A methionine on one of the target's helices lay beside the minibinder's second helix, in a site that ran from there across strands and loops to the C-terminal tail. The target was a cupin type-2 domain-containing protein from Nostocales. Structures and changes in binding were all predicted, never measured.

Target: MSKGLVISSNKGRRYEYAPNEQITFMLSGADTFGQLDLAENEFGYLGGLPIHIHLQQDEIHYILKGQLRYQIGEETFETKSGDCVYIPKGTPHAWINLQQETARIIAILTPGGSEGFFQTMSSLPAEKTDSQSLAKLAEDYGTEIVGPPLAVSLGLLENNLH

Starting binder, 83 residues: MKEKELKEFLKNGKLVQRKGDFYLYEDKDGNLYAYYAEEGLLIDEDDDLEFVEYDDDIDDELYERIKRYFRIALAFYNMFEDK

Backbone model:
Amino acid sequence: MSKGLVISSNKGRRYEYAPNEQITFMLSGADTFGQLDLAENEFGYLGGLPIHIHLQQDEIHYILKGQLRYQIGEETFETKSGDCVYIPKGTPHAWINLQQETARIIAILTPGGSEGFFQTMSSLPAEKTDSQSLAKLAEDYGTEIVGPPLAVSLGLLENNLH
Amino acid sequence: MKEKELKEFLKNGKLVQRKGDFYLYEDKDGNLYAYYAEEGLLIDEDDDLEFVEYDDDIDDELYERIKRYFRIALAFYNMFEDK
């Protein structure tokens, strides 16, 4: 049984797991008797996870700053500061920041247990990183990667050079 | 590598992923490259530096992180290249 605690804003466990994206775990399953993870997650321009499914976890986002476009199932949603997003387990989802300003959210996953995924992602040796290994890592954390990042699927990539 | 030479190289390539200052390019022969605009780095699929825009040595920790990002982006690309 965990005792109550306060995590100072600058004392979370930070993982830089992808370009222009980072996550800071304030609480994880170990802190909450397995009940939830709570993290701050930041997404720069065109940041956002690829389309994926959590098989066992519900996911909640509270938008602290900026704007994010979400795909949840087959529906698209625009969000802004103060909005709350609920993503039930088993639902394909992704999001993307289409603004130059960095977006920031509170992410909650319940039940907890996802910190190890981001810790591993942020420390993988380059030589051990391929499609099979990444899919296996996701699977170990109850996650299926089922589609590309939204910048790809939305056709937002263009060569701006003449 | 000079900025002009880099621009000509990237102009002929296909941009296949982007996150902020990170770019994943495919050249006309299908080879993949990561370009990190802030650092002026272009890295090929063997994690070899192809171009650098400045003389300064790259911090080892930063370089390993950038290579990891490239491999992650490449892994996602390869998962879905055939749809």

Every substitution was made in the binder, on the best design so far, called the template.

## Mutant 1

Tyrosine 69 to alanine came with phenylalanine 76 to methionine. On the second helix, Tyr69 had hydrogen-bonded to the backbone of target Glu16 and touched Ala18 and Pro19; Phe76 had met target Pro50, Leu134 and Ile145. The pair was predicted to reduce affinity. Met76 kept its partners, but Ala69 reached only target Pro19, making the missing tyrosine the likelier cause.

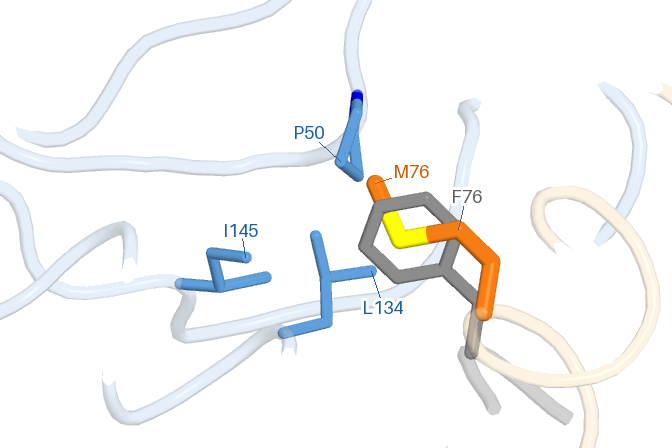
Phenylalanine 76 to methionine, old side chain gray and new orange, with target Pro50, Leu134 and Ile145 in blue. Here and below, any dashes link polar atoms that lie close in one sampled model; the discussion ignores those that don't recur across predictions.

## Mutant 2

Glutamate 3 to tyrosine, at a first-helix position without steady target contact, accompanied phenylalanine 76 to isoleucine. Modelled binding was better, and this became the template. Tyr3 found no steady partner, while Ile76 kept target Pro50 and Leu134 but lost Ile145. The contacts did not explain the gain.

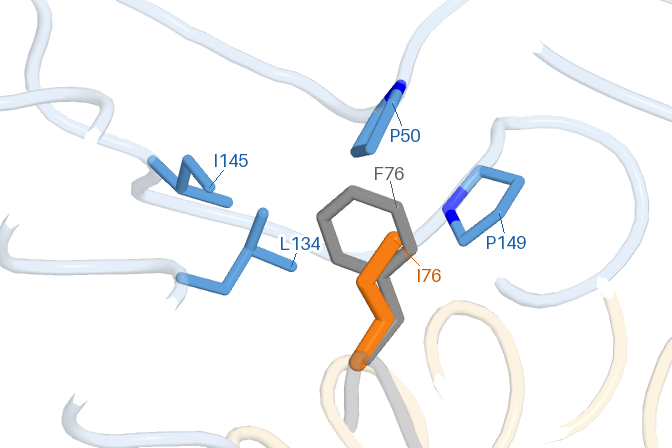
Phenylalanine 76 to isoleucine, with target Pro50, Leu134, Ile145 and Pro149.

## Mutant 3

This combined arginine 18 to tryptophan, aspartate 21 to arginine, tyrosine 25 to asparagine and arginine 71 to tyrosine. Arg18 had touched target Tyr45 and Leu46, and Arg71 target Ala126 and Thr129; Tyr25 had grazed target Leu161, and Asp21 had no steady partner. Predicted recognition was far poorer. The binder could not be placed reliably, leaving the cause open.

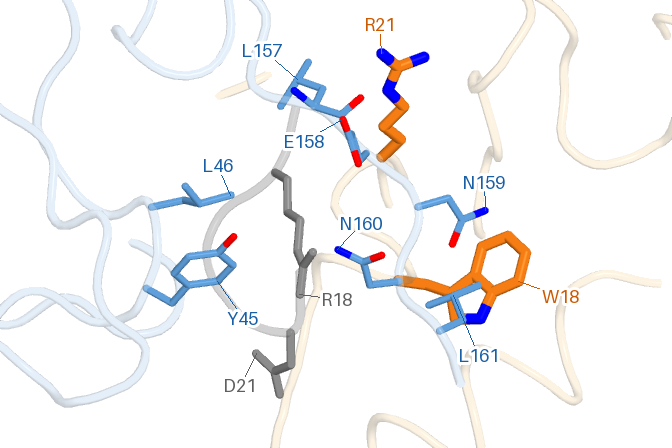
Arginine 18 to tryptophan and aspartate 21 to arginine, overlaid on the template's pose near target Tyr45, Leu46 and Leu157 to Leu161.

## Mutant 4

Glutamine 17 to aspartate and arginine 18 to glutamine altered the first strand, where Gln17 had brushed target Leu157 and Arg18 had met Tyr45 and Leu46. Grafting them on improved the computed grip, giving a new template. Asp17 touched target Val152, and Gln18 kept Leu46. Shorter side chains or less positive charge may have suited this largely nonpolar surface.

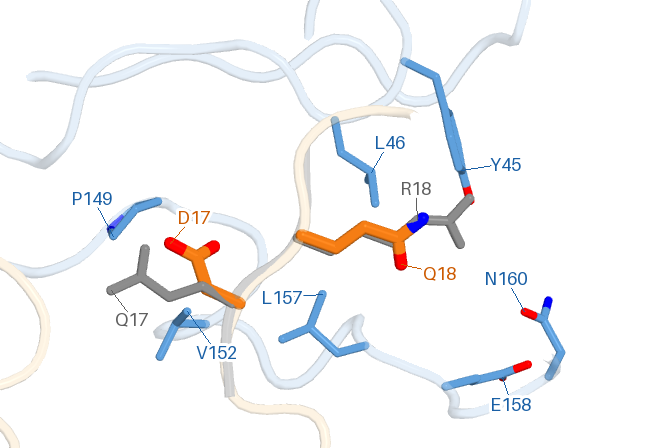
Glutamine 17 to aspartate and arginine 18 to glutamine, near target Tyr45, Leu46, Val152 and Leu157.

## Mutant 5

Lysine 4 to serine, off the interface, came with arginine 71 to alanine, beside target Ala126 and Thr129. They were predicted to preserve affinity, and the template stayed. Ala71 retained both neighbours, suggesting that the arginine's charged tip added little here.

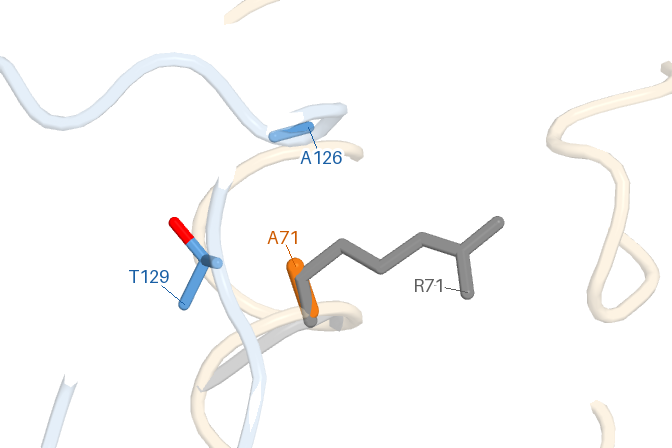
Arginine 71 to alanine, with target Ala126 and Thr129.

## Mutant 6

The substitutions were leucine 15 to tryptophan, lysine 67 to glutamate, alanine 75 to valine and asparagine 78 to lysine. Leu15 had rested on target Leu157 and Asn159, and Ala75 against target Asp130, Ser131 and Leu134; the others were peripheral. Modelled binding was far worse, with no dependable placement. Crowding at position 15 or 75 was one possibility.

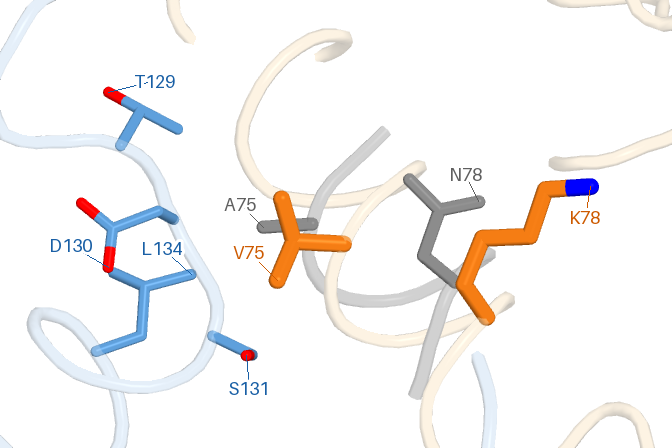
Alanine 75 to valine and asparagine 78 to lysine, with target Thr129, Asp130, Ser131 and Leu134.

## Mutant 7

Lysine 11 to asparagine and valine 16 to tyrosine joined glutamine 18 to tyrosine and isoleucine 72 to glycine. The old residues had touched, in order, the target's His162, Val152 and Leu157 (lightly), Leu46, and Met121. Predicted recognition was far poorer, and the pose uncertain. Glycine may have weakened the helix and uncovered target Met121, though it was not tested alone.

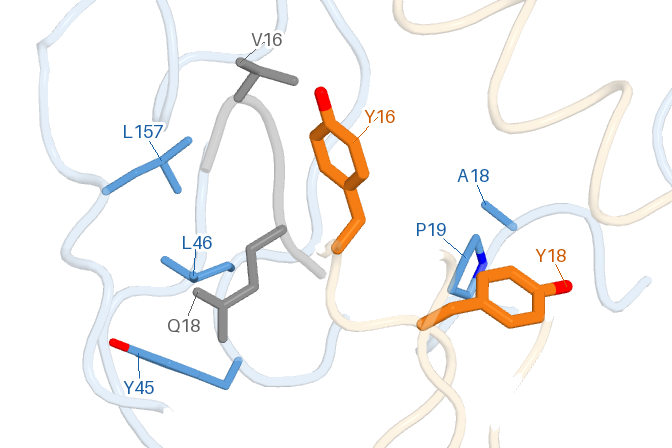
Glutamine 18 to tyrosine and valine 16 to tyrosine, overlaid on the template's pose near target Tyr45, Leu46 and Leu157.

## Mutant 8

Tyrosine 25 to serine accompanied arginine 68 to methionine. Tyr25 had hydrogen-bonded to target Asn159 and covered Leu161; Arg68 had bonded to the backbone of target Met121 and Ser122. The computed grip loosened sharply, leaving no trustworthy pose. Serine lacks the ring and methionine the hydrogen-bond donors, so either loss could have mattered.

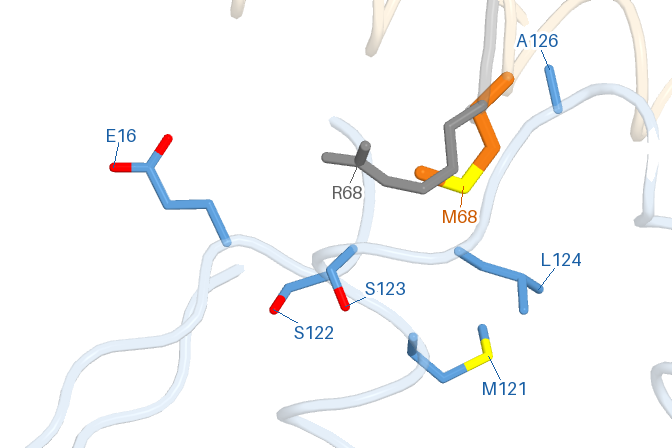
Arginine 68 to methionine, overlaid on the template's pose near target Met121 to Leu124.

## Mutant 9

Arginine 71 to alanine returned, with asparagine 78 to leucine, where Asn78 had skimmed target Ser131. The pair was predicted to reduce affinity. Both positions kept their neighbours, but elsewhere Asp17 lost target Val152, Tyr69 lost target Tyr17, and Arg68 lost its bond to target Met121. Why this fared worse than mutant 5 was unclear.

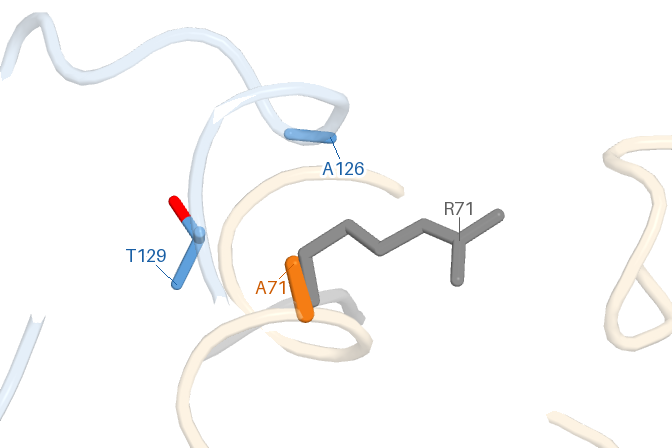
Arginine 71 to alanine, beside target Ala126 and Thr129.

## Mutant 10

Lysine 67 to glutamate came with phenylalanine 80 to tyrosine. Lys67 had grazed target Ala126, and Phe80 had lain along target Ile145 to Pro148. Modelled binding was far worse. Tyr80 added hydrogen bonds to that stretch's backbone, yet Leu10 lost its bond to target Asn159 and other distant contacts shifted. The hydroxyl may have reseated the binder, or Glu67 may have disfavored the nearby acidic target loop.

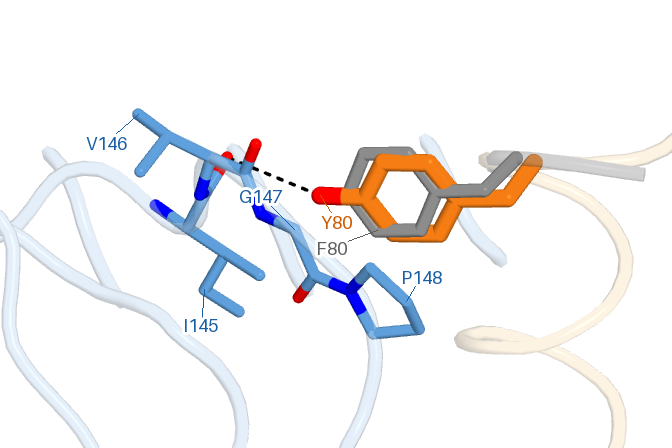
Phenylalanine 80 to tyrosine, with target Ile145 to Pro148.

## Mutant 11

Leucine 15 to histidine joined lysine 19 to arginine. Leu15 had touched target Leu157 and Asn159; Lys19 had formed a salt bridge with target Glu21 and a hydrogen bond to the Gly48 backbone. Predicted recognition was poorer. His15 bonded to the backbone of target Glu158 but left Leu157, and Arg19 kept the bridge but lost target Gly48. Either loss could have been responsible.

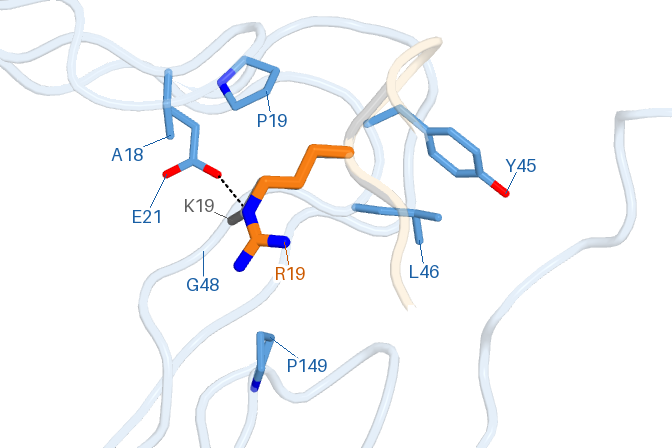
Lysine 19 to arginine, near target Pro19, Glu21, Gly48 and Pro149.

## Mutant 12

Arginine 68 to histidine, at the contact with target Met121 to Leu124, was paired with phenylalanine 80 to tyrosine, along target Ile145 to Pro148. The computed grip loosened greatly. His68 bonded to the backbone of target Met121 and Leu124, but Tyr80 touched only Pro148, and Tyr69 lost its bond to target Glu16. The helix probably sat less well; tyrosine 80 was a suspect, though never isolated.

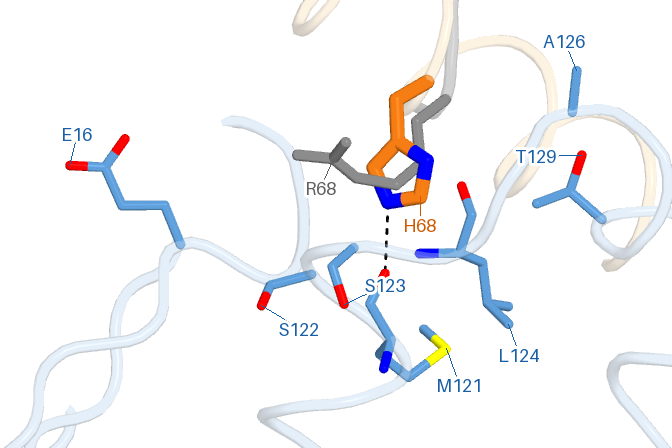
Arginine 68 to histidine, near target Met121 to Leu124.

## Mutant 13

Tyrosine 35 to isoleucine and phenylalanine 80 to aspartate replaced rings that had met target Leu161 and Ile145 to Pro148, respectively. Predicted affinity fell steeply, and no convincing complex emerged. A charge on that nonpolar stretch was plausibly costly, as was losing the ring on the third strand.

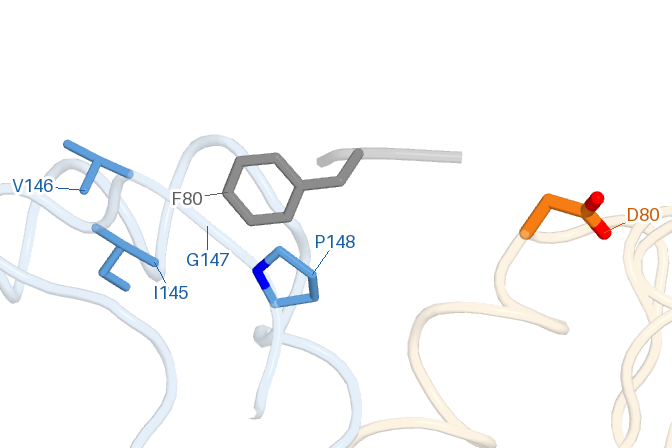
Phenylalanine 80 to aspartate, overlaid on the template's pose by target Ile145 to Pro148.

## Mutant 14

This carried aspartate 17 to glutamate, arginine 68 to valine, alanine 75 to lysine and phenylalanine 80 to isoleucine. The originals had contacted the target at Val152 and around Ser122, Leu134 and Ile145, respectively. Modelled binding was far worse, with the placement unresolved. So much of the helix face changed that no single cause stood out.

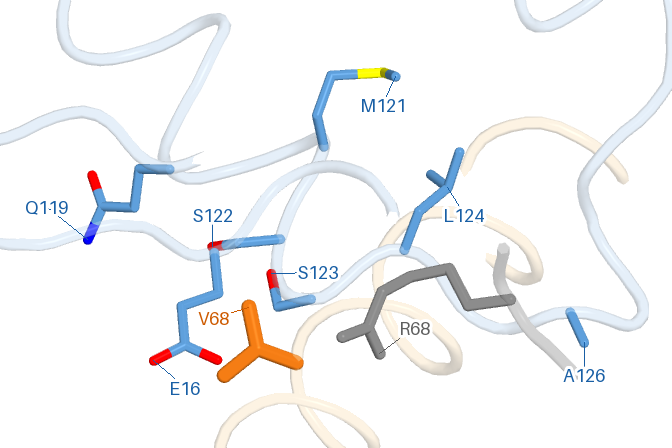
Arginine 68 to valine, overlaid on the template's pose near target Met121 to Leu124.

## Mutant 15

Glycine 13 to lysine accompanied isoleucine 72 to leucine. The Gly13 backbone had bonded to target Asn159, and Ile72 had touched target Met121. Predicted recognition was intact, and the template stayed. Lys13 kept the bond, which needed no side chain. Leu72 also reached target Ala18 and Leu134, perhaps offset by contacts lost at binder Tyr23 and Tyr69.

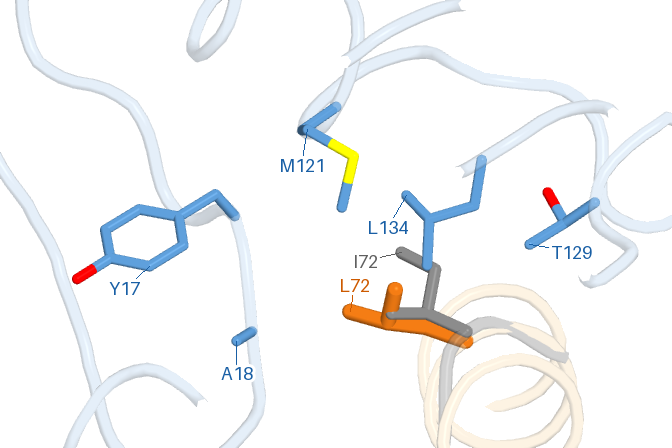
Isoleucine 72 to leucine, near target Ala18, Met121 and Leu134.

## Mutant 16

Aspartate 17 to phenylalanine and phenylalanine 22 to tyrosine came with tyrosine 23 to histidine and tyrosine 25 to aspartate. Asp17 had touched target Val152, Phe22 target Pro19, and both tyrosines target Leu161. The computed grip loosened drastically, and the pose could not be trusted. More polar surroundings for target Leu161 may have contributed.

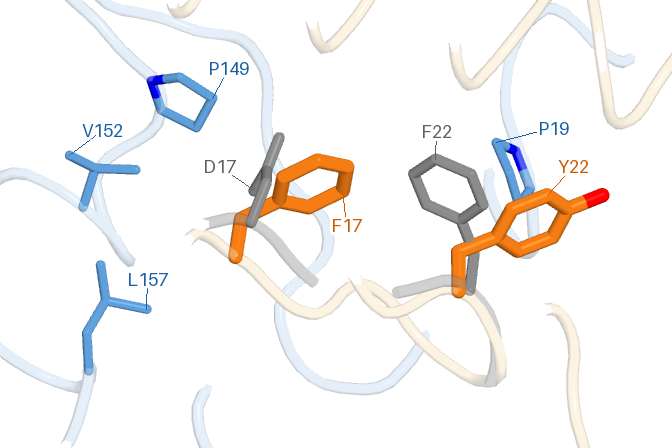
Aspartate 17 to phenylalanine and phenylalanine 22 to tyrosine, with target Pro19, Pro149, Val152 and Leu157.

## Mutant 17

Tyrosine 25 to phenylalanine and aspartate 47 to leucine joined arginine 65 to lysine and asparagine 78 to leucine. Tyr25 had engaged target Asn159 and Leu161, Arg65 had paired with target Glu16, Asn78 had brushed target Ser131, and Asp47, in a loop, had no steady partner. The set was predicted to enhance affinity and became the template.

Phe25 kept both neighbours without the hydrogen bond, Leu47 reached target Ala126, Lys65 preserved the salt bridge, and Leu78 stayed peripheral. Exchanging an acid for a nonpolar contact near target Glu127 may have helped, but no substitution could be credited alone.

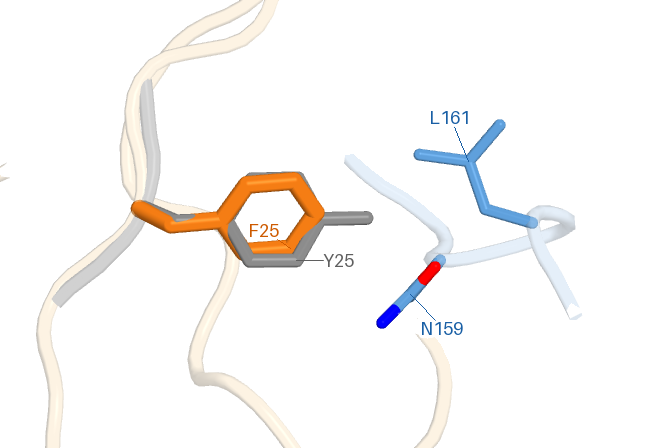
Tyrosine 25 to phenylalanine, with target Asn159 and Leu161.

## What the predictions favored

Mutant 17, which also carried the substitutions of mutants 2 and 4, was the best design, predicted to bind far better than the start through a confidently modelled interface.

Final binder: MKYKELKEFLKNGKLVDQKGDFYLFEDKDGNLYAYYAEEGLLIDEDLDLEFVEYDDDIDDELYEKIKRYFRIALAIYLMFEDK

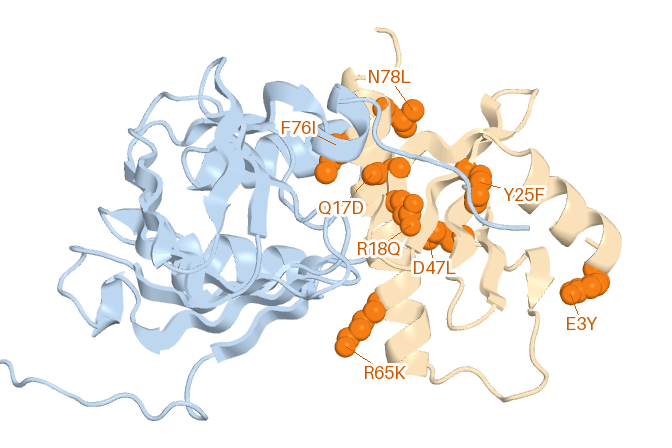
The final complex, target pale blue and binder pale orange, with side chains that differ from the start as orange spheres.

The predictions favored a nonpolar face on the binder's second helix: isoleucine or leucine at 72 against target Met121, a small Ala75, Ile76 and Met79 around target Leu134, and Phe80 along target Ile145 to Pro148. Beside it, Arg68 and Tyr69 bonded to the target backbone, and a positive residue at 65 met target Glu16.

On the binder's strands, they favored Leu15 against target Leu157, compact polar residues at 17 and 18, Lys19 opposite target Glu21, and rings at 23, 25 and 35 around target Leu161.

The choices to avoid were small polar residues at 25, bulky ones at 18 or 75, and replacements of Arg68, Tyr69 or Phe80. Each appeared only in mutants predicted to bind worse, though always alongside other substitutions.